Client: The target is the YkgJ family cysteine cluster protein from Archaea, possibly a single domain of it, and the binder is a minibinder.
Target sequence: MELTEEDIRRIEKLGFKREGFTVTHADGRVTLKNVNGHCIFLDESTGKCTIYPHRPIGCRLYPIIYDEASGDVTVDPECPAAYTVSRKELEKARSKVLKLIKTIEREALARLRIHP
Starting binder, our first reference: QIINLENARYAQGLIRLGKRRFAFWEARGEGASAAMRAVLRRMRDFLERAAKSPPSPEALRDFLALMREEEALN

Predicted complex (target, then binder):
């Protein structure tokens, strides 16, 4: 899950260190750290998110996602409940997803520069 | 956190981010401003060359400046 700096700050206020729950990629994007093939905040015994009220924006919009290959907003075909998302729900979320991706990419680009 | 472009790994990262931005605009297919279209053409030209051979450090610096121009126009 791609994170904004706002998402990161919100999680830090819960007492987590940034380095403990993030991965910074070579393209400057920051994602949630995974452990054993799932989100670091997933409780394996309950199947519940341990930070549910404070979830990243991308988690709140799921299964509505950005498909970078098509450059457009879609419903994740890997979600078992994907067929339950109406066209109206998708269109209401479209502007939120596009705003999120613009923020992600702006913040990623800002992390890329040539050191003196 | 600042990522240094002098490292080959971070050069690949900048190219990946550029491909992602270009795909966004290509999917829209409609009238970006003349200034934006000129920037996108230069981005495409760079990405096509980078697909054939590793870009020079100078070309990477120019591409970073080009991506900052795209961001400012967006």
């Amino acid at each position: 899950m791609e994170l904004t700096e706002e998402d990161i700050r919100r999680i830090e206020k819960l007492g987590f260190k940034r380095e403990g729950f993030t991965v910074t990629h070579a393209d400057g994007r920051v994602t949630l750290k995974n452990v054993n093939g799932h989100c670091i905040f997933l409780d394996e015994s309950t199947g519940k998110c341990t930070i549910y009220p404070h979830r990243p924006i991308g988690c709140r919009l799921y299964p509505i996602i950005y498909d970078e290959a098509s450059g457009d907003v879609t419903v994740d075909p890997e979600c078992p409940a994907a067929y339950t998302v109406s066209r109206k729900e998708l269109e209401k979320a479209r502007s939120k997803v596009l705003k999120l991706i613009k923020t992600i990419e702006r913040e990623a680009l800002a992390r890329l520069r040539i050191h003196p | 956190q600042i990522i240094n472009l002098e490292n080959a790994r971070y050069a690949q990262g900048l190219i990946r981010l550029g491909k992602r931005r270009f795909a966004f605009w290509e999917a829209r297919g409609e009238g970006a401003s003349a200034a934006m279209r000129a920037v996108l053409r230069r981005m495409r030209d760079f990405l096509e060359r980078a697909a054939k051979s590793p870009p020079s450090p100078e070309a990477l610096r120019d591409f970073l400046a080009l991506m900052r121009e795209e961001e400012a126009l967006n």
Before we begin, are these structures and binding effects measured?

Consultant: No. Every structure and every binding effect we discuss is computed, not measured, so whether any of these designs really binds is unknown.

Client: The first mutant carries I2L and R20A. In the computational model, do they tighten or loosen the complex with the target?

Consultant: In the reference, I2 lies in the N-terminal loop against target R113. R20, on helix 1, forms salt bridges with target E2, E68 and E105, with target R29 close by as a like charge. The pair is predicted to loosen the complex greatly, so the reference stays. The model finds no reliable placement for the mutant, which leaves no new contacts to read. A likely factor is that alanine has no charge to offer those three acids, though I2L is not tested separately.

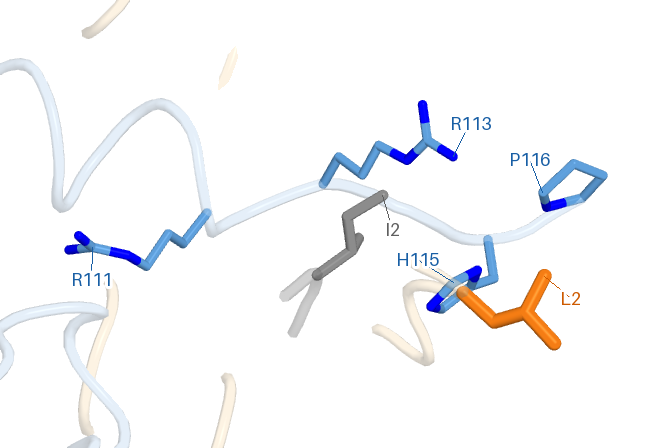
I2L laid onto the earlier design's pose, with the old side chain in gray, the new one in orange and target residues R111, R113, H115 and P116 in blue. Each close-up shows one of several predicted models, with close polar atoms joined by dashes; the text goes by what most predictions agree on, which may be fewer bonds.

Client: Next, Q1Y, I3F and L64I together. If I introduce them, does binding go down?

Consultant: Q1 only grazes target R111. I3 pairs backbone to backbone with target R111 and R113 while its side chain rests on L112, and L64, on helix 3, sits against R113. Yes, predicted binding drops, and by a wide margin. The reference is unchanged. Again the mutant has no dependable pose. Phenylalanine may be too bulky for the spot I3 fills, but three substitutions came together and the blame can't be divided.

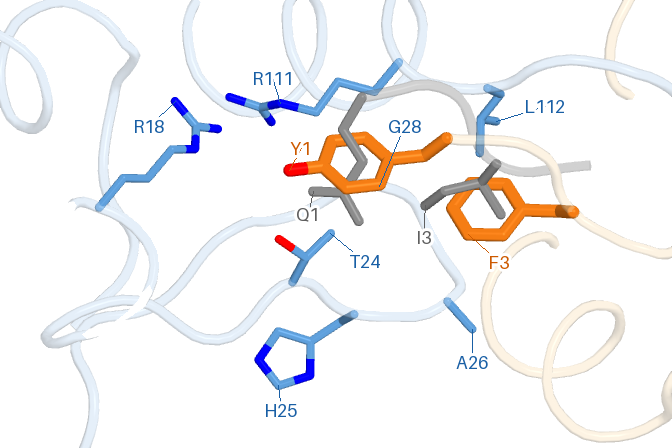
Q1Y and I3F beside target residues including A26, R111 and L112.

Client: What about R28Y with R68T? Do they reduce the binder's affinity for the target?

Consultant: R28, on helix 1, hydrogen-bonds through its side chain to the backbone of target G71. R68, on helix 3, does the same to the backbone of L112 and also lies along L109. Yes, the predicted affinity falls sharply, and the reference carries on. The mutant's position can't be modelled with confidence. Threonine is probably too short to replace what R68 does, but R28Y could equally be at fault.

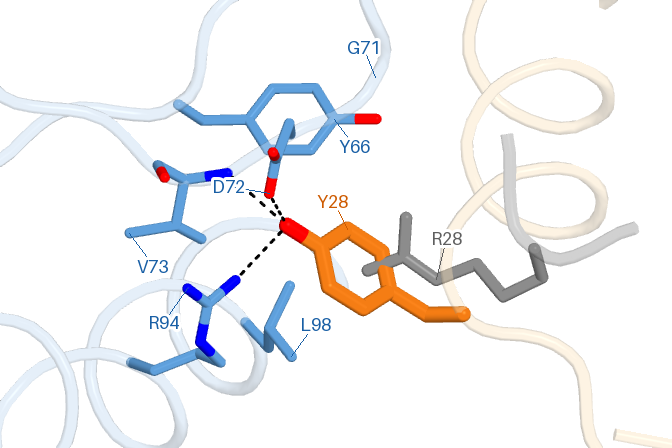
R28Y beside target residues Y66, G71, D72 and L98.

Client: Now I3W and R68E. Does this mutant tighten or loosen the modelled complex?

Consultant: These are the same two reference residues as before: I3 with its backbone pairing to target R111 and R113 and its side chain on L112, and R68 bonded to the backbone of L112 beside L109. The model predicts a much looser complex, so nothing is carried forward. It offers no trustworthy pose either. Tryptophan is far larger than isoleucine and glutamate reverses the charge of arginine; either could hurt, and the prediction doesn't separate them.

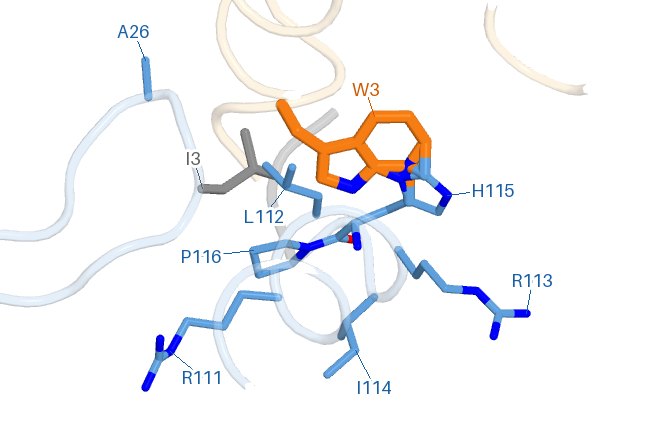
I3W beside target residues R111, L112, R113 and I114.

Client: So if I introduce E6Y, L14I and L17H, does binding go down?

Consultant: E6 makes only slight contact with target H115. L14 rests on target L112, and L17, a turn further along helix 1, sits against E105, A108 and L109. Yes, binding is predicted to go down a great deal, and the reference stands. With no settled pose, the new contacts are unknown. A polar histidine looks ill suited to the greasy surface of A108 and L109, but the mutant doesn't isolate it.

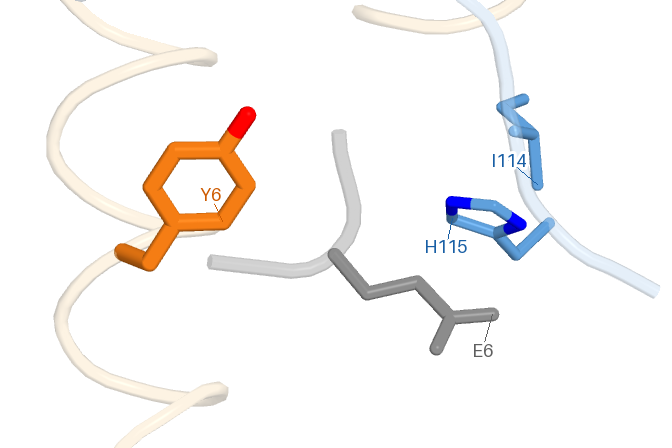
E6Y laid onto the earlier design's pose, beside target residues I114 and H115.

Client: Then take L17Q alone. Does it reduce the binder's affinity for the target?

Consultant: The old residue is the same leucine, against target E105, A108 and L109. Yes, this single substitution is predicted to reduce affinity severely, and the reference keeps its leucine. The model can't place the mutant convincingly. Here there is no companion to blame: glutamine is close to leucine in size but polar, so the likely loss is hydrophobic contact with A108 and L109.

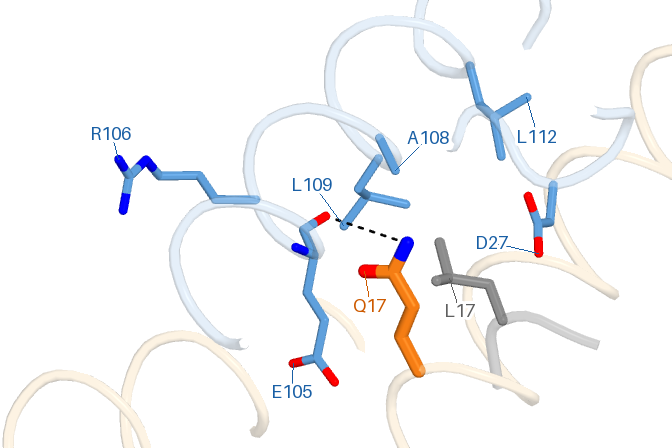
L17Q beside target residues E105, A108, L109 and L112.

Client: Next is Q1T, L14H and R21Y. Tighter or looser in the model?

Consultant: Q1 barely reaches target R111, L14 lies on L112, and R21 rests along E105 from helix 1. The complex is predicted to be far looser, and the reference remains. No pose is firm enough to describe. Two plausible costs are a polar ring where L14 met a leucine, and the loss of a positive charge beside acidic E105. Neither is shown on its own.

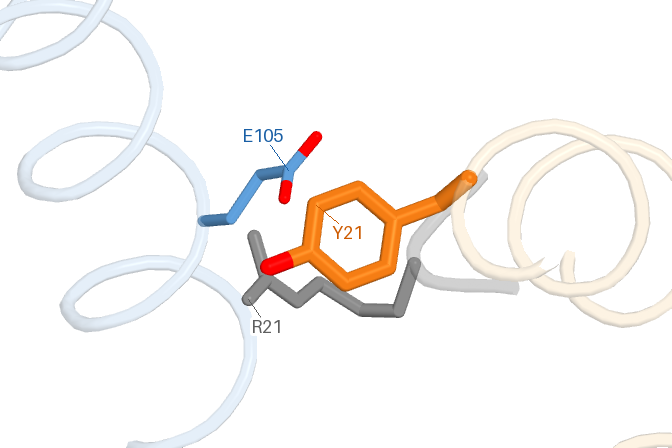
R21Y laid onto the earlier design's pose, beside target residue E105.

Client: If I introduce R21M, R28Y and L64Q, does binding go down?

Consultant: In the reference R21 lies along target E105, R28 bonds to the backbone of G71, and L64 sits against R113. Yes, the prediction is a steep drop, so these are set aside. The mutant has no credible pose. Methionine, like tyrosine before it, gives up the charge next to E105, which may matter, but R28Y and L64Q changed at the same time.

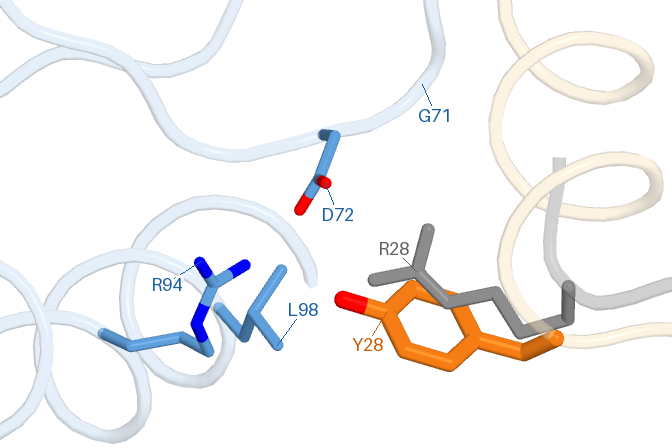
R28Y laid onto the earlier design's pose, beside target residues G71, D72, R94 and L98.

Client: R9E, by itself. Does it reduce the binder's affinity for the target?

Consultant: R9 sits near the start of helix 1, against target A26. No, the substitution is predicted to raise affinity by a large margin, and R9E joins the reference. E9 still touches A26, so its own contact doesn't explain the gain. Elsewhere Q1 now pairs backbone to backbone with target R111 and R113, and I3 reaches I114, while I3 loses its pairing with R111, and I2 and N4 each lose a contact. One inference is that a negative charge suits this end of the interface better than a positive one, though no salt bridge appears.

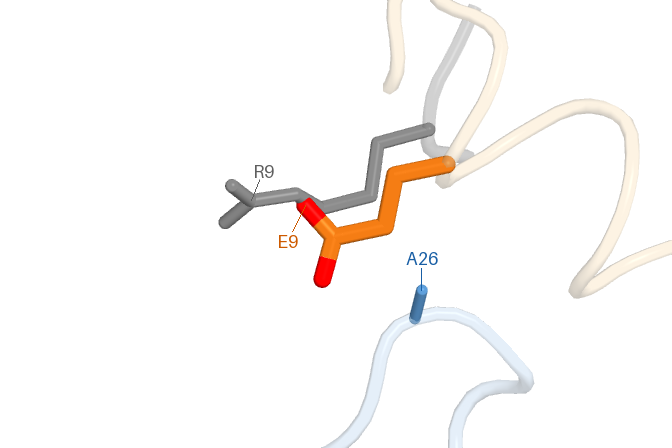
R9E beside target residue A26.

Client: Working from the R9E reference, I'd add A23R and N74Q. Does the complex tighten or loosen?

Consultant: A23, on helix 1, only brushes target E68 and G71, and N74, at the C-terminal end, only brushes K102. The complex is predicted to tighten clearly, and both substitutions are carried forward. R23 now hydrogen-bonds through its side chain to the backbones of A69 and S70 and lies against S70, whereas Q74 touches K102 as lightly as before. F24 loses its contact with L98. The long polar side chain at 23 probably helps by reaching the loop, though the two substitutions weren't separated.

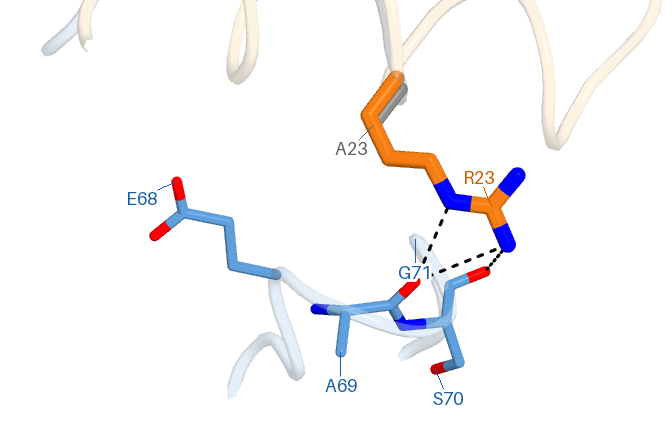
A23R beside target residues E68, A69, S70 and G71.

Client: So if I introduce R20Y and R23Q into that reference, does binding go down?

Consultant: R20 is salt-bridged to target E2 and E105 and packed along E68, and R23 holds the backbones of A69 and S70. Yes, predicted binding falls heavily, and both arginines stay. The mutant yields no usable pose. Losing R20's positive charge among three acids is a likely cost, but the shorter R23Q side chain may contribute.

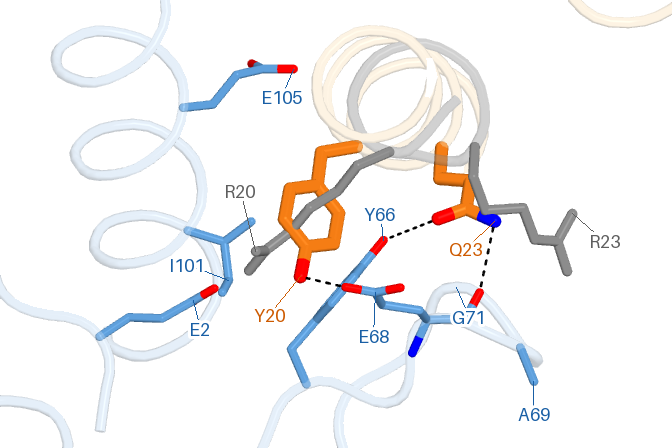
R20Y and R23Q beside target residues including E2, E68, A69 and E105.

Client: L5I with R28Y. Do they reduce the binder's affinity for the target?

Consultant: L5, in the N-terminal loop, rests on target I114. R28 bonds to the backbone of G71 and now also touches L98. Yes, a large reduction is predicted, and the reference is kept. This time the contacts can be read, and they look good: I5 keeps I114, while Y28 keeps G71 and L98 and adds a hydrogen bond to D72. F24 regains L98, and R23 loses its bond to the backbone of S70. That one loss seems small beside the outcome, so the contacts don't really explain it.

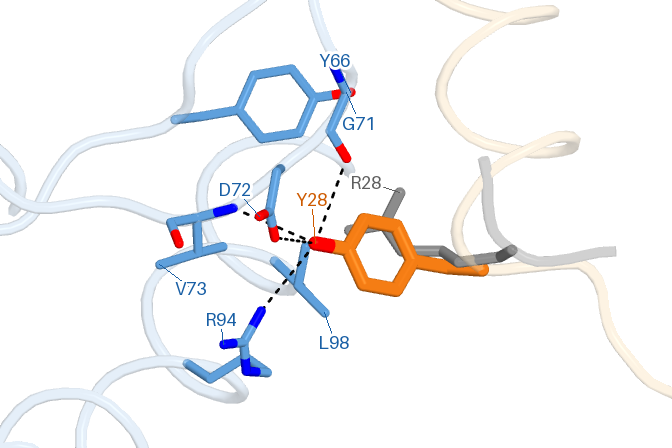
R28Y beside target residues Y66, G71, D72 and L98.

Client: I2H, E9T and R16H next. Tighter or looser in the model?

Consultant: I2 now lies against target H115, E9 against A26, and R16, on helix 1, forms salt bridges with D27 and E68 near the like charge of R29. The mutant is predicted to be looser, plainly though not drastically, so it isn't adopted. H2 touches R113 and H115, T9 hardly meets A26, and H16 hydrogen-bonds to D27 and E68. R20 stops packing on E105, while I3, L17 and F24 each gain a contact. Losing the negative charge at 9 could be part of the cost, but the three substitutions can't be told apart.

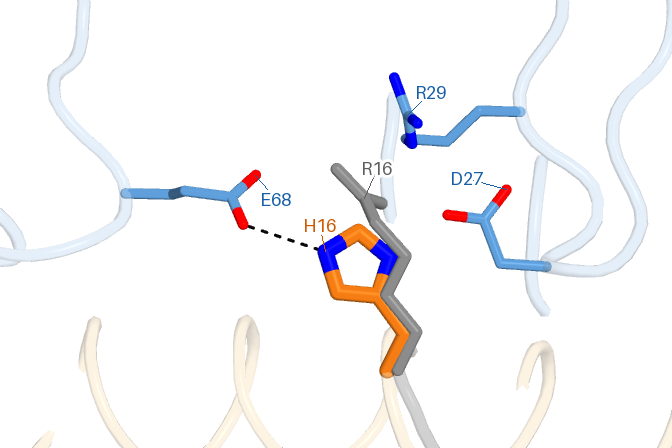
R16H beside target residues D27, R29 and E68.

Client: If I introduce A34P, does binding go down?

Consultant: A34 is on helix 2 and has no lasting contact with the target. No, predicted binding holds about steady, and the reference keeps its alanine. P34 doesn't meet the target either. F24 picks up L98, and Q1 drops a side-chain bond to the backbone of H25. The simplest inference is that a position facing away from the target has little direct say in binding.

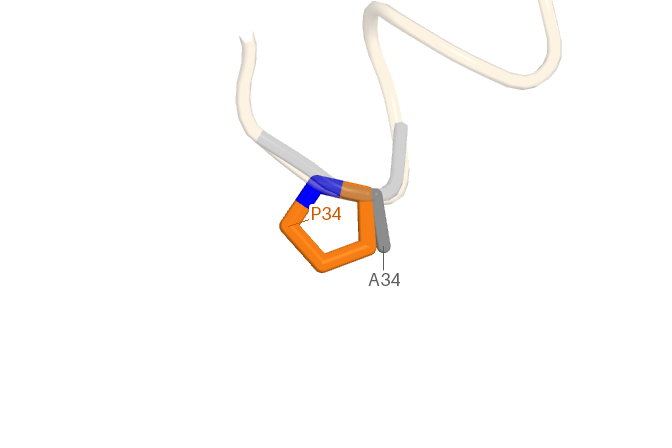
A34P, with no target residue close enough to be drawn.

Client: A27R, R28S and D45R together. Do they reduce the binder's affinity for the target?

Consultant: A27 sits against target G71, R28 bonds to G71's backbone and touches L98, and D45, on helix 2, has no steady contact. Yes, affinity is predicted to fall, by a plain margin, and the reference is retained. R27 gains a good deal: side-chain bonds to the backbones of S70 and G71 and a salt bridge with D72. But S28 loses all steady contact, R23 gives up its bond to S70's backbone, and R45 still touches nothing. Serine is probably too short to do the work of R28, and the gains at 27 don't make up for whatever is lost.

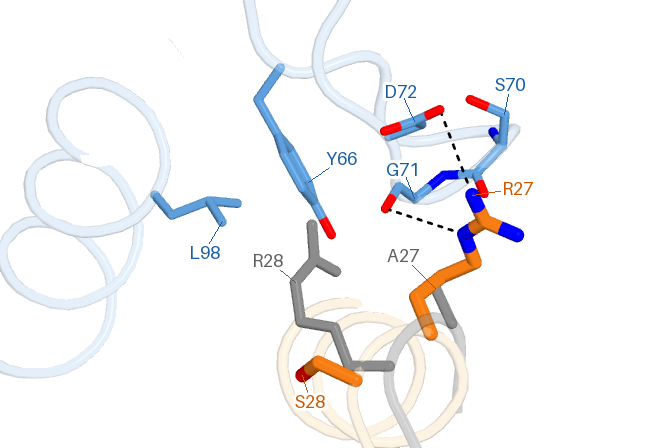
A27R and R28S beside target residues Y66, S70, G71, D72 and L98.

Client: R20Q with R61E. Does the complex tighten or loosen?

Consultant: R20 has its salt bridges to target E2 and E105, and R61, on helix 3, rests on I114. The complex is predicted to loosen greatly, and neither substitution is kept. Q20 touches Y66 and E68 but forms no salt bridge, and E61 still lies on I114. L14, L17 and F24 each gain a contact, while Q1 loses its hydrogen bonds. Neutral glutamine can't match arginine's charge among the acids, which is a likely cause, though R61E also reverses a charge.

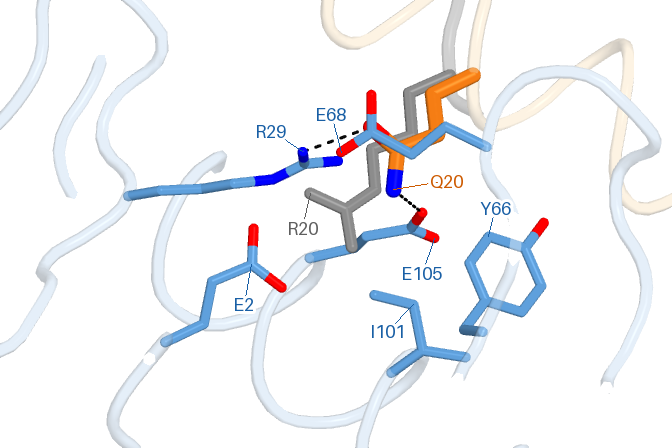
R20Q beside target residues E2, R29, Y66, E68 and E105.

Client: Now I2Y, L14I and R16H. If I introduce them, does binding go down?

Consultant: In the reference I2 lies on target H115, L14 only skims L112, and R16 holds its salt bridges to D27 and E68. No, predicted binding goes up, by a clear margin, and all three substitutions enter the reference. Y2 spreads over R113, I114 and H115. I14 stays a light contact, and H16 hydrogen-bonds to D27 and E68 and rests on E68. L64 gains L112 and F24 gains L98, while Q1 loses its hydrogen bonds to the target. The broad aromatic ring at 2 is a plausible contributor, but the credit belongs to the set.

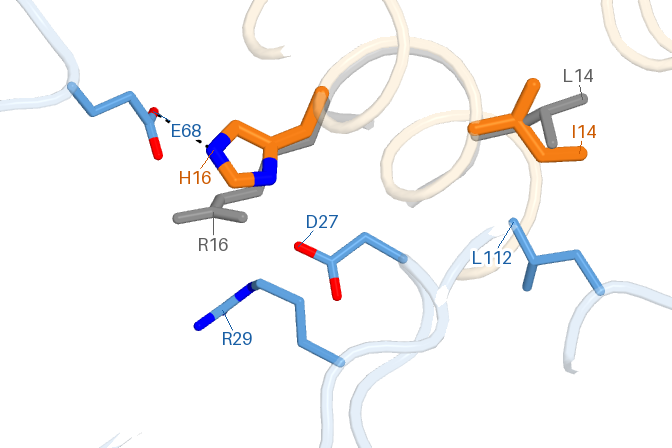
L14I and R16H beside target residues D27, R29, E68 and L112.

Client: On that reference, R28H alone. Does it reduce the binder's affinity for the target?

Consultant: R28 bonds through its side chain to the backbone of target G71. No, affinity is predicted to stay about the same, so the reference keeps R28. H28 makes the same bond to G71 and adds contact with L98; R23 gains A69, and H16 no longer packs on E68. Keeping the G71 bond probably explains why so little changes.

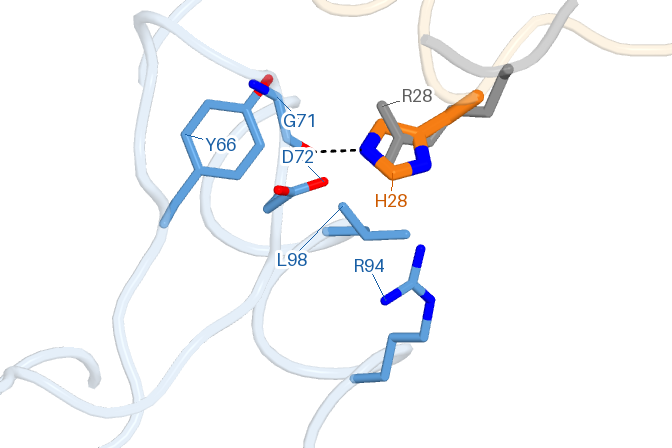
R28H beside target residues Y66, G71, D72 and L98.

Client: Which design comes out best, then?

Consultant: The reference as it now stands, with I2Y, R9E, L14I, R16H, A23R and N74Q. It is predicted to bind far better than the starting binder, and its modelled interface is confident.
Best design: QYINLENAEYAQGIIHLGKRRFRFWEARGEGASAAMRAVLRRMRDFLERAAKSPPSPEALRDFLALMREEEALQ

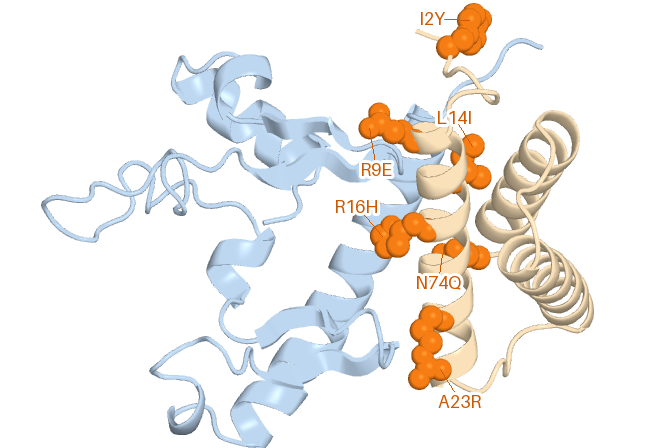
The whole complex, with the target in pale blue, the binder in pale orange and the side chains that differ from the start shown as orange spheres.

Client: What does this target want from a binder?

Consultant: The predictions favor a helix 1 that matches charge with charge and grease with grease. Position 17 gives the clearest lesson: keep leucine against target A108 and L109, since glutamine alone costs a great deal. At 20, keep arginine facing E2, E68 and E105; alanine, tyrosine and glutamine all coincide with large losses, though always in company. Arginine at 21, beside E105, also looks worth keeping, on similarly mixed evidence. At 16, histidine is acceptable, since it bonds to D27 and E68 in the best design, though it also appears in a weaker one.

At 9, glutamate is strongly favored over arginine, for reasons the contacts don't show. At 23, a long polar side chain that can reach the backbones of A69 and S70 is favored. At 28, arginine and histidine are predicted to be nearly equal, both bonded to G71's backbone. Serine and tyrosine appear only in weaker mutants, and tyrosine does so even where its contacts look sound.

In the N-terminal loop, tyrosine at 2 suits R113, I114 and H115 within the best set. Isoleucine at 3 is the safer choice, as both larger aromatic residues come with heavy losses. On helix 3, L64 and R68 are best left alone: one packs on L112 and I114, the other lies on L109 and bonds to L112's backbone. Every change tried at either coincides with a large loss, though never in isolation.

What to avoid, then, is a polar residue at 17, loss of positive charge at 20, and trust in a new contact for its own sake. A27R gains a salt bridge in a mutant that is still predicted to bind less well.